The target is shikimate kinase from Deinococcus.

Target sequence: MALVLIGPVATGKTTLAKLLAAATGKPHVSLDDTRWIHYPEQGYRPEKARAFIEKQDFLGLAHYWHTFDLHNIRRTLEANPEGVLDFGGGHTLFFEGEEATALKALLEPHAVILVLPTKDREQSRKILRSRIHAQGEHPEEIYRLNDLMLDSTLNVELSNFVLYTEGESPEQSVQRILEFLRQDTSQL

Starting minibinder sequence: SRSSLSKSSLSFLKFLLKNVDSPSPSSAALMVIAHFSPDDQEQFLGVLDDEDREEAIEFLREREQ

Modelled complex:
Amino acid sequence: MALVLIGPVATGKTTLAKLLAAATGKPHVSLDDTRWIHYPEQGYRPEKARAFIEKQDFLGLAHYWHTFDLHNIRRTLEANPEGVLDFGGGHTLFFEGEEATALKALLEPHAVILVLPTKDREQSRKILRSRIHAQGEHPEEIYRLNDLMLDSTLNVELSNFVLYTEGESPEQSVQRILEFLRQDTSQL
Amino acid sequence: SRSSLSKSSLSFLKFLLKNVDSPSPSSAALMVIAHFSPDDQEQFLGVLDDEDREEAIEFLREREQ
Repeated sequence: MALVLIGPVATGKTTLAKLLAAATGKPHVSLDDTRWIHYPEQGYRPEKARAFIEKQDFLGLAHYWHTFDLHNIRRTLEANPEGVLDFGGGHTLFFEGEEATALKALLEPHAVILVLPTKDREQSRKILRSRIHAQGEHPEEIYRLNDLMLDSTLNVELSNFVLYTEGESPEQSVQRILEFLRQDTSQL
Repeated sequence: SRSSLSKSSLSFLKFLLKNVDSPSPSSAALMVIAHFSPDDQEQFLGVLDDEDREEAIEFLREREQ
């Protein structure tokens, strides 16, 4: 069984994934790395990504990357069925209809942890926007992309456990994930 | 030098470098900028702090092989 972390950018998923990998002895695998292996397998063209960036069409870029994301997820899970899989915030964006059904089926055998700041969506939006803004000046489109990740009902539907991290250390958060995993398997 | 990268495009690439939830050696920003012109790469390197710039230069050099 893989352990899958999903959620918006700036939630600390990568830090949690590394700690969880160390605690479980499972390998840490980032889909932000594996995309560069698997996107080309489906005809990814770097010059198209460059063109979107040159014309400042970052939403268009996100939609272009989406066309390869189901394949990247499938191939990464096939290669790492017992890993801690760290999803980039955009890897679950724009899934609808048959693609969303396919993604749900791929993740069903695995433990999926949705990482968010708080239970209150508007408080979470403020926290995430503040974290992104603290890093410098950004186009509004970047904030809107992360808002889409936060507002995703699909992310909730994919998840087995929703982790709220505000007010606790990464180590405390890992312990709550481990407790969830023990309870989930205790009846077997 | 001539560059096609706007301030918004540079800001987006910096966002990818720092805010993609993967501190991997193959950051999305670096994998994307590797396919830009040398002038665009130089402009991007110019907006990074020293540590990020050193890492980006090493990454780009290794890809050229």

All structures and effects on binding described here are computational predictions, not measurements.

## Round 1: positions 28 and 35

Mutating the binder's Ala28 to Thr and His35 to Asp is expected to enhance affinity. In the second helix, Ala28 only grazes the target's Trp36, whereas threonine packs against Trp36 and Trp65 and hydrogen-bonds to the backbone of the target's Asp32. Asp35 keeps histidine's contacts with the target's Pro46 and Arg50 and adds a salt bridge to that arginine. Either mutation could account for the gain. The double mutant becomes the template.

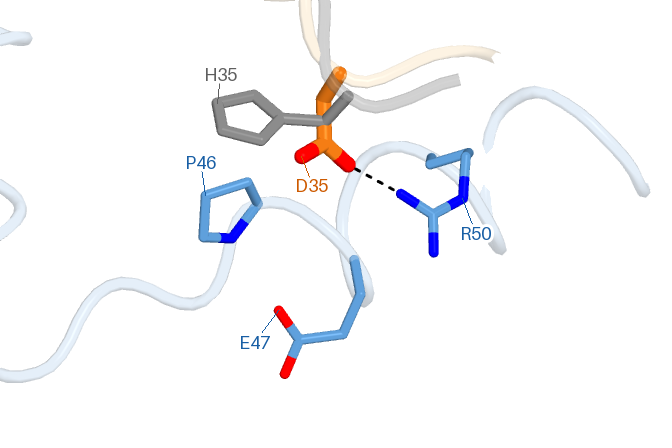
His35 to Asp near the target's Pro46, Glu47 and Arg50, with the old side chain gray, the new one orange and target residues blue. Only one of the repeated predictions is pictured each time, with dashes for its possible hydrogen bonds; the discussion ignores those that don't recur across predictions.

## Round 2: positions 15 and 21

With Phe15 to Met and Asp21 to Gln, predicted affinity is much lower. Phe15, in the binder's first helix, lies against the target's Val9, Ile132, His138 and Ile142; methionine loses Val9 and Ile132. In the following loop, glutamine gives up Asp21's hydrogen bonds to the backbone of the target's Thr11 and Gly12, although it reaches Arg131. Both losses may matter, and the template is unchanged.

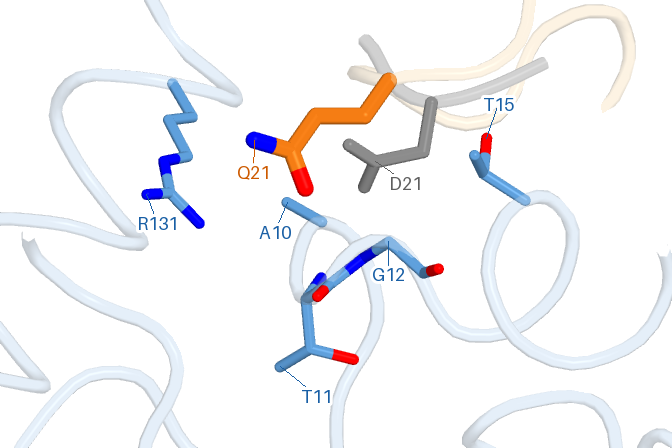
Asp21 to Gln beside the target's Ala10, Thr11, Gly12, Thr15 and Arg131.

## Round 3: positions 8 and 11

Changing Ser8 to Tyr and Ser11 to Thr in the first helix is expected to hurt. Tyrosine stays on the target's Gln56 but trades Phe58 for Pro139. Ser11 hydrogen-bonds to the target's His138 and the backbone of Glu137, while threonine merely brushes them, perhaps because its extra methyl group hinders the approach. Both serines stay.

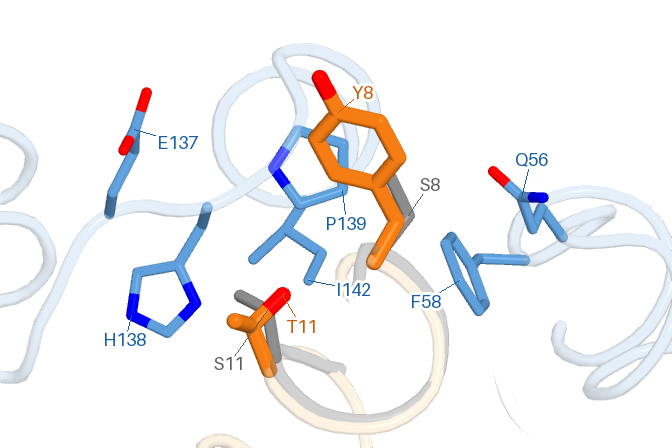
Ser8 to Tyr and Ser11 to Thr among the target's Gln56, Phe58, Glu137, His138, Pro139 and Ile142.

## Round 4: positions 15 and 35

Phe15 to Asn with Asp35 to Pro is predicted to destabilize the complex severely. The small, polar asparagine loses the target's Val9 and Ile132, as methionine did. Proline retains the target's Pro46 but loses the salt bridge and backbone hydrogen bond to Arg50, and it may also distort the binder's helix. Neither mutation is kept.

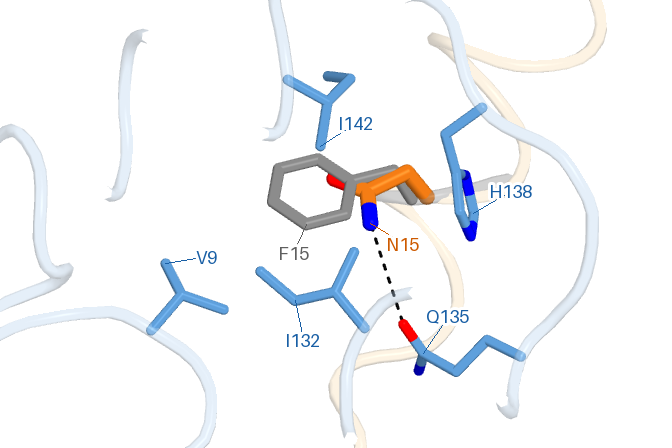
Phe15 to Asn facing the target's Val9, Ile132, Gln135, His138 and Ile142.

## Round 5: positions 13 and 36

The pair Leu13 to Ala and Phe36 to Tyr is predicted to be highly damaging. In the template, Leu13 lightly touches the target's Ile53, and Phe36, just past the second helix, rests on the target's Arg50 and Ile53. The mutant cannot be placed reliably on the target, so there are no new contacts to interpret. Lost hydrophobic bulk or a poorly accommodated hydroxyl could be responsible. The template stands.

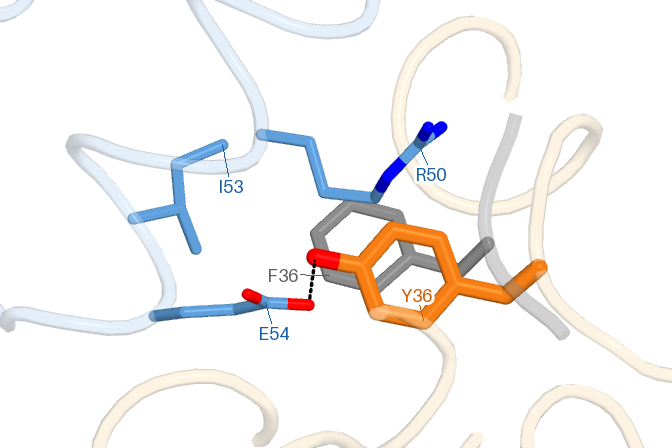
Phe36 to Tyr near the target's Arg50, Ile53 and Glu54.

## Round 6: position 20

Predicted affinity is higher when Val20 is changed to Pro. Both residues pack against the target's Ala10, Arg131 and Gln135. The difference appears next door: the binder's Asp21 gains packing on the target's Val9 and a salt bridge to Lys13, while losing a backbone hydrogen bond to Thr15. Proline restricts the backbone, so it may hold this loop in a shape that presents the aspartate well. Pro20 joins the template.

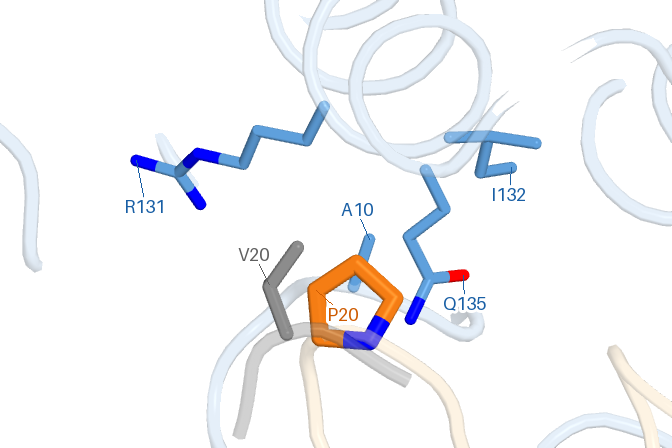
Val20 to Pro against the target's Ala10, Arg131, Ile132 and Gln135.

## Round 7: position 32

Mutating Val32 to Glu in the second helix is expected to reduce affinity. Glutamate preserves valine's packing on the target's Trp36 and Trp65 and adds hydrogen bonds to the target's Tyr44 and Trp65. Those bonds probably do not repay the cost of stripping water from a charged group among aromatic rings. Valine remains.

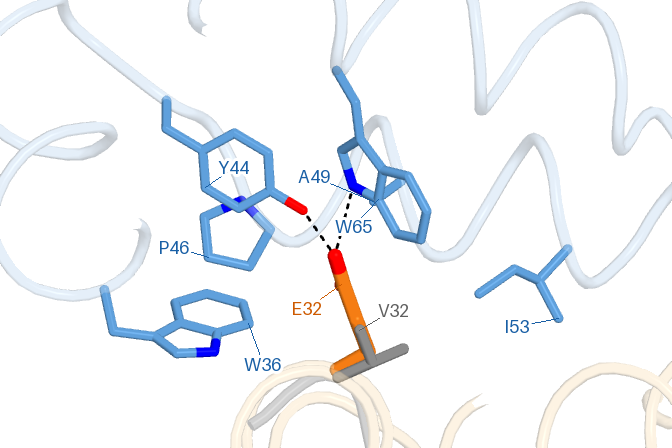
Val32 to Glu among the target's Trp36, Tyr44, Pro46, Ala49, Ile53 and Trp65.

## Round 8: position 12

Phe12 to Gln is expected to hurt badly. From the first helix, phenylalanine fills a hydrophobic patch formed by the target's Ile53, Phe58, Leu61 and Ile142. With polar glutamine there, no dependable binding arrangement emerges, which suggests that the ring anchors the interface. The template keeps Phe12.

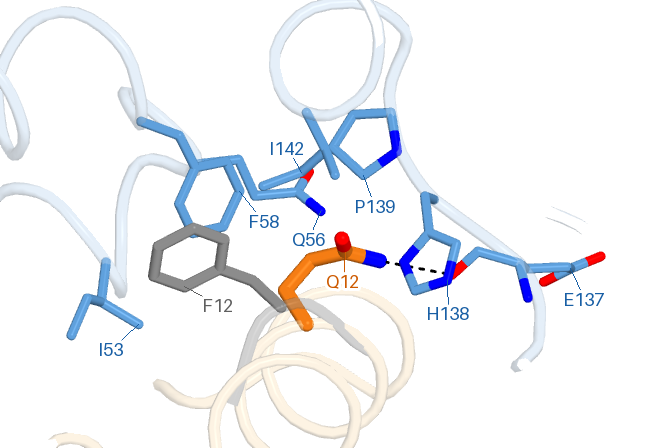
Phe12 to Gln near the target's Ile53, Gln56, Phe58, Glu137, His138, Pro139 and Ile142.

## Round 9: positions 13 and 19

Together, Leu13 to Tyr and Asn19 to Glu are expected to reduce affinity sharply. Tyrosine loses leucine's packing on the target's Ile53. In the loop, Glu19 stays on the target's Val9 and gains a hydrogen bond to the Ala10 backbone and a salt bridge to Lys13. However, the binder's Phe15, Pro20 and Asp21 each lose some packing, so the new bonds may come at the expense of the surrounding fit. The pair is dropped.

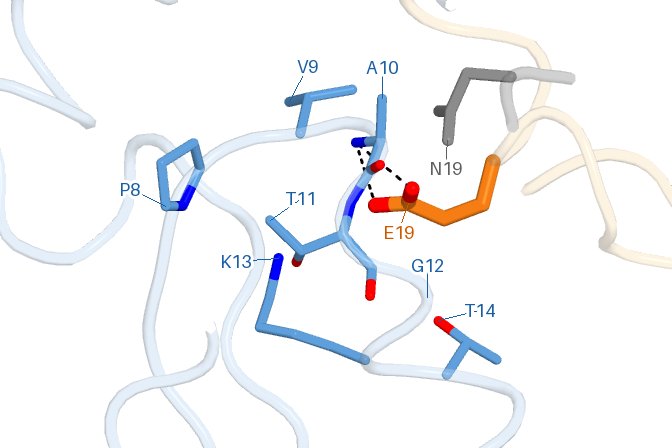
Asn19 to Glu beside the target's Pro8 through Thr14.

## Round 10: position 35

Asp35 to Tyr is predicted to be tolerated, with about the same affinity. Tyrosine keeps the packing on the target's Pro46 and the backbone hydrogen bond to Arg50, but has no salt bridge. That bridge therefore seems dispensable, which hints that Thr28 mattered more in round 1. The template retains Asp35.

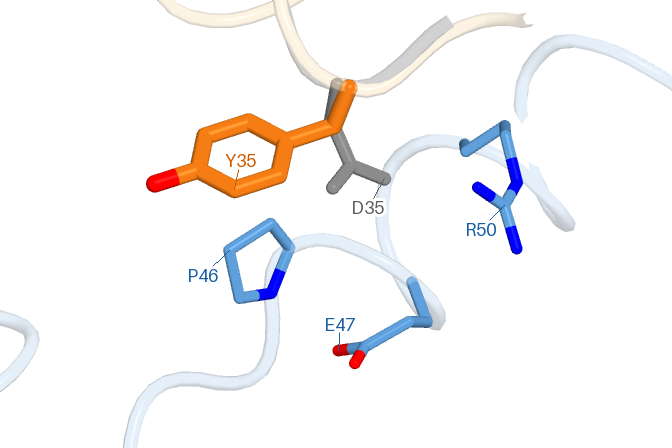
Asp35 to Tyr near the target's Pro46, Glu47 and Arg50.

## Round 11: position 23

Changing Pro23 to Asp leaves predicted affinity essentially level. Neither residue makes lasting contact with the target from this loop position. The binder's Asp21 regains its bond to the target's Thr15 but loses Val9 and its bond to Ala10, and the binder's Leu13 slips off the target's Ile53, all with little apparent consequence. Proline stays.

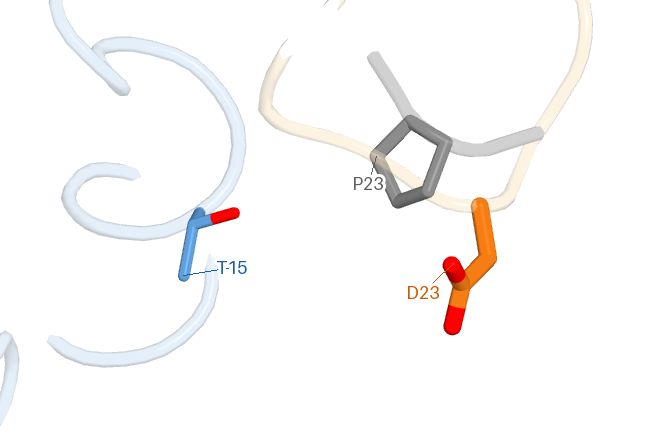
Pro23 to Asp, shown with the target's Thr15.

## Round 12: positions 15 and 21

Predicted affinity is lower with Phe15 to His and Asp21 to Thr. Histidine keeps the target's Ile132 and Ile142 and hydrogen-bonds to Gln135, but loses Val9 and His138. Asp21 accepts hydrogen bonds from the backbone of the target's Ala10, Thr11 and Gly12 and pairs with Lys13, an arrangement well suited to an anion. Of these polar contacts, neutral threonine keeps only the bond to Gly12. Either mutation could explain the decline, and neither is carried forward.

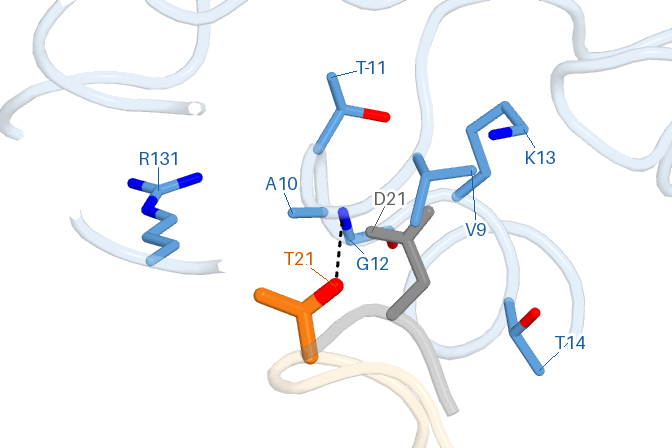
Asp21 to Thr beside the target's Val9 through Thr14 and Arg131.

## Round 13: positions 8 and 27

Ser8 to Lys combined with Ser27 to Leu is predicted to be advantageous. Ser8 touches only the target's Gln56 in this template; lysine also extends across Phe58 and Pro139 and forms a salt bridge with Glu141. In the second helix, Leu27 exchanges serine's hydrogen bond to the target's Asp33 for packing on Asp33 and Trp36. Charge pairing and added nonpolar contact may both contribute. This design becomes the template.

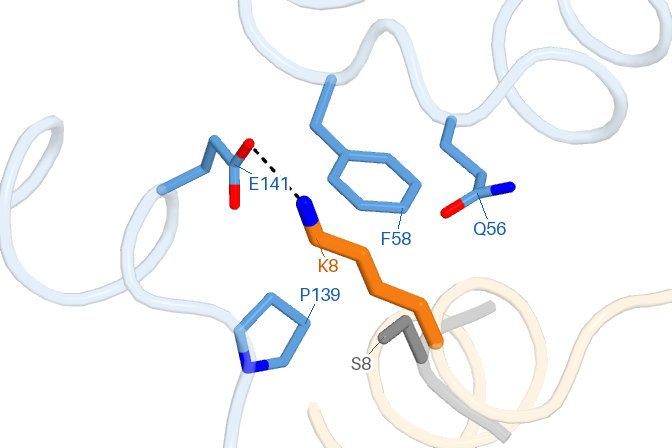
Ser8 to Lys alongside the target's Gln56, Phe58, Pro139 and Glu141.

## Round 14: positions 31 and 47

Introducing Met31 to Tyr and Val47 to Thr is predicted to destabilize the complex. Like methionine, tyrosine packs on the target's Trp36, but the binder's Leu27 loses that tryptophan, possibly through crowding, and the binder's Ser11 leaves the target's Pro139. Position 47, in the third helix, has no persistent target contact either way, although it could affect the fold. The template is unchanged.

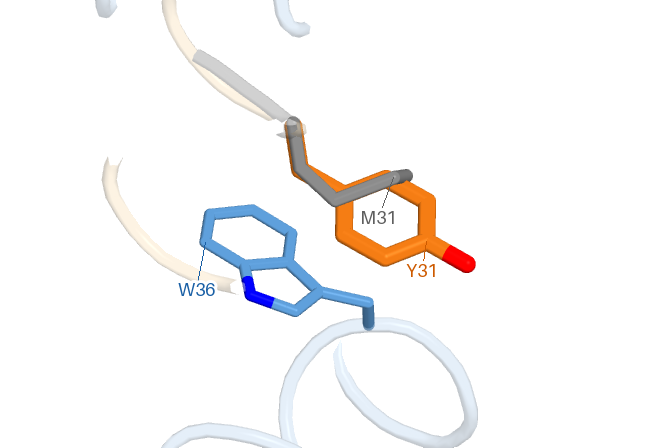
Met31 to Tyr against the target's Trp36.

## Round 15: positions 8 and 35

For Lys8 to Glu with Asp35 to Gln, predicted affinity is far lower. Glu8 loses the target's Phe58 and the salt bridge to Glu141, which it may now repel. Gln35 loses the bridge to the target's Arg50 but keeps the other contacts. Because that same loss was tolerated in round 10, the charge reversal at position 8 is the likelier cause. Neither mutation is adopted.

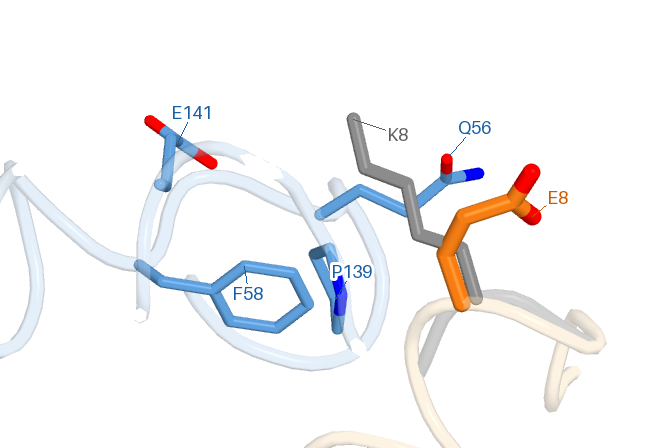
Lys8 to Glu near the target's Gln56, Phe58, Pro139 and Glu141.

## What the predictions favor

The best design comes from round 13 and carries Ser8 to Lys, Val20 to Pro, Ser27 to Leu, Ala28 to Thr and His35 to Asp. Its interface is modelled with confidence, and its predicted affinity is much higher than that of the starting design.

Final sequence: SRSSLSKKSLSFLKFLLKNPDSPSPSLTALMVIADFSPDDQEQFLGVLDDEDREEAIEFLREREQ

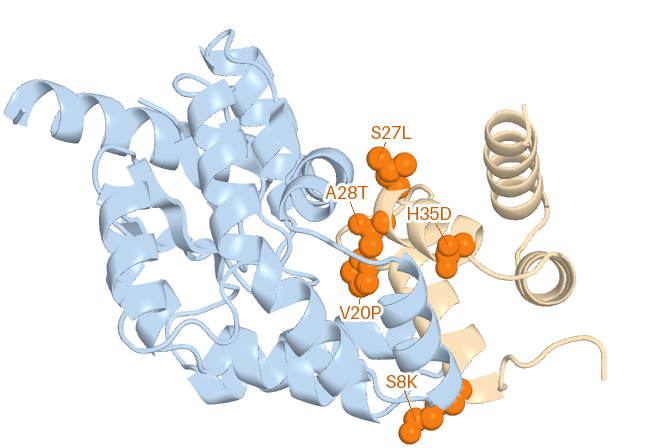
The final complex, with the target pale blue, the binder pale orange and side chains that differ from the start as orange spheres.

On the binder's first helix, the predictions favor large hydrophobic rings: Phe12 against the target's Ile53, Phe58, Leu61 and Ile142, and Phe15 against its Ile132, His138 and Ile142. At the edge of this patch, they favor a long, positive side chain at binder position 8, near the target's Glu141, and a small serine at position 11. In the binder's loop, Pro20 followed by Asp21 suits the target's Ala10 to Lys13 segment.

On the binder's second helix, Leu27, Thr28, Met31 and Val32 cover the target's Trp36, with Thr28 and Val32 also reaching Trp65, so uncharged, largely aliphatic side chains seem preferred. The binder's Leu13 and Phe36, beside the target's Ile53, are prudent to keep, although they were changed only in paired mutations, as were Ser11, Phe15, Asp21 and Met31. Binder positions 23 and 35 show some freedom, accepting aspartate and tyrosine respectively.

The main things to avoid in the binder are polar replacements for Phe12 or Phe15, a negative charge at position 8 or 32, and loss of the carboxylate at position 21. New hydrogen bonds are not expected to help when they bury a charge or disturb the packing around them.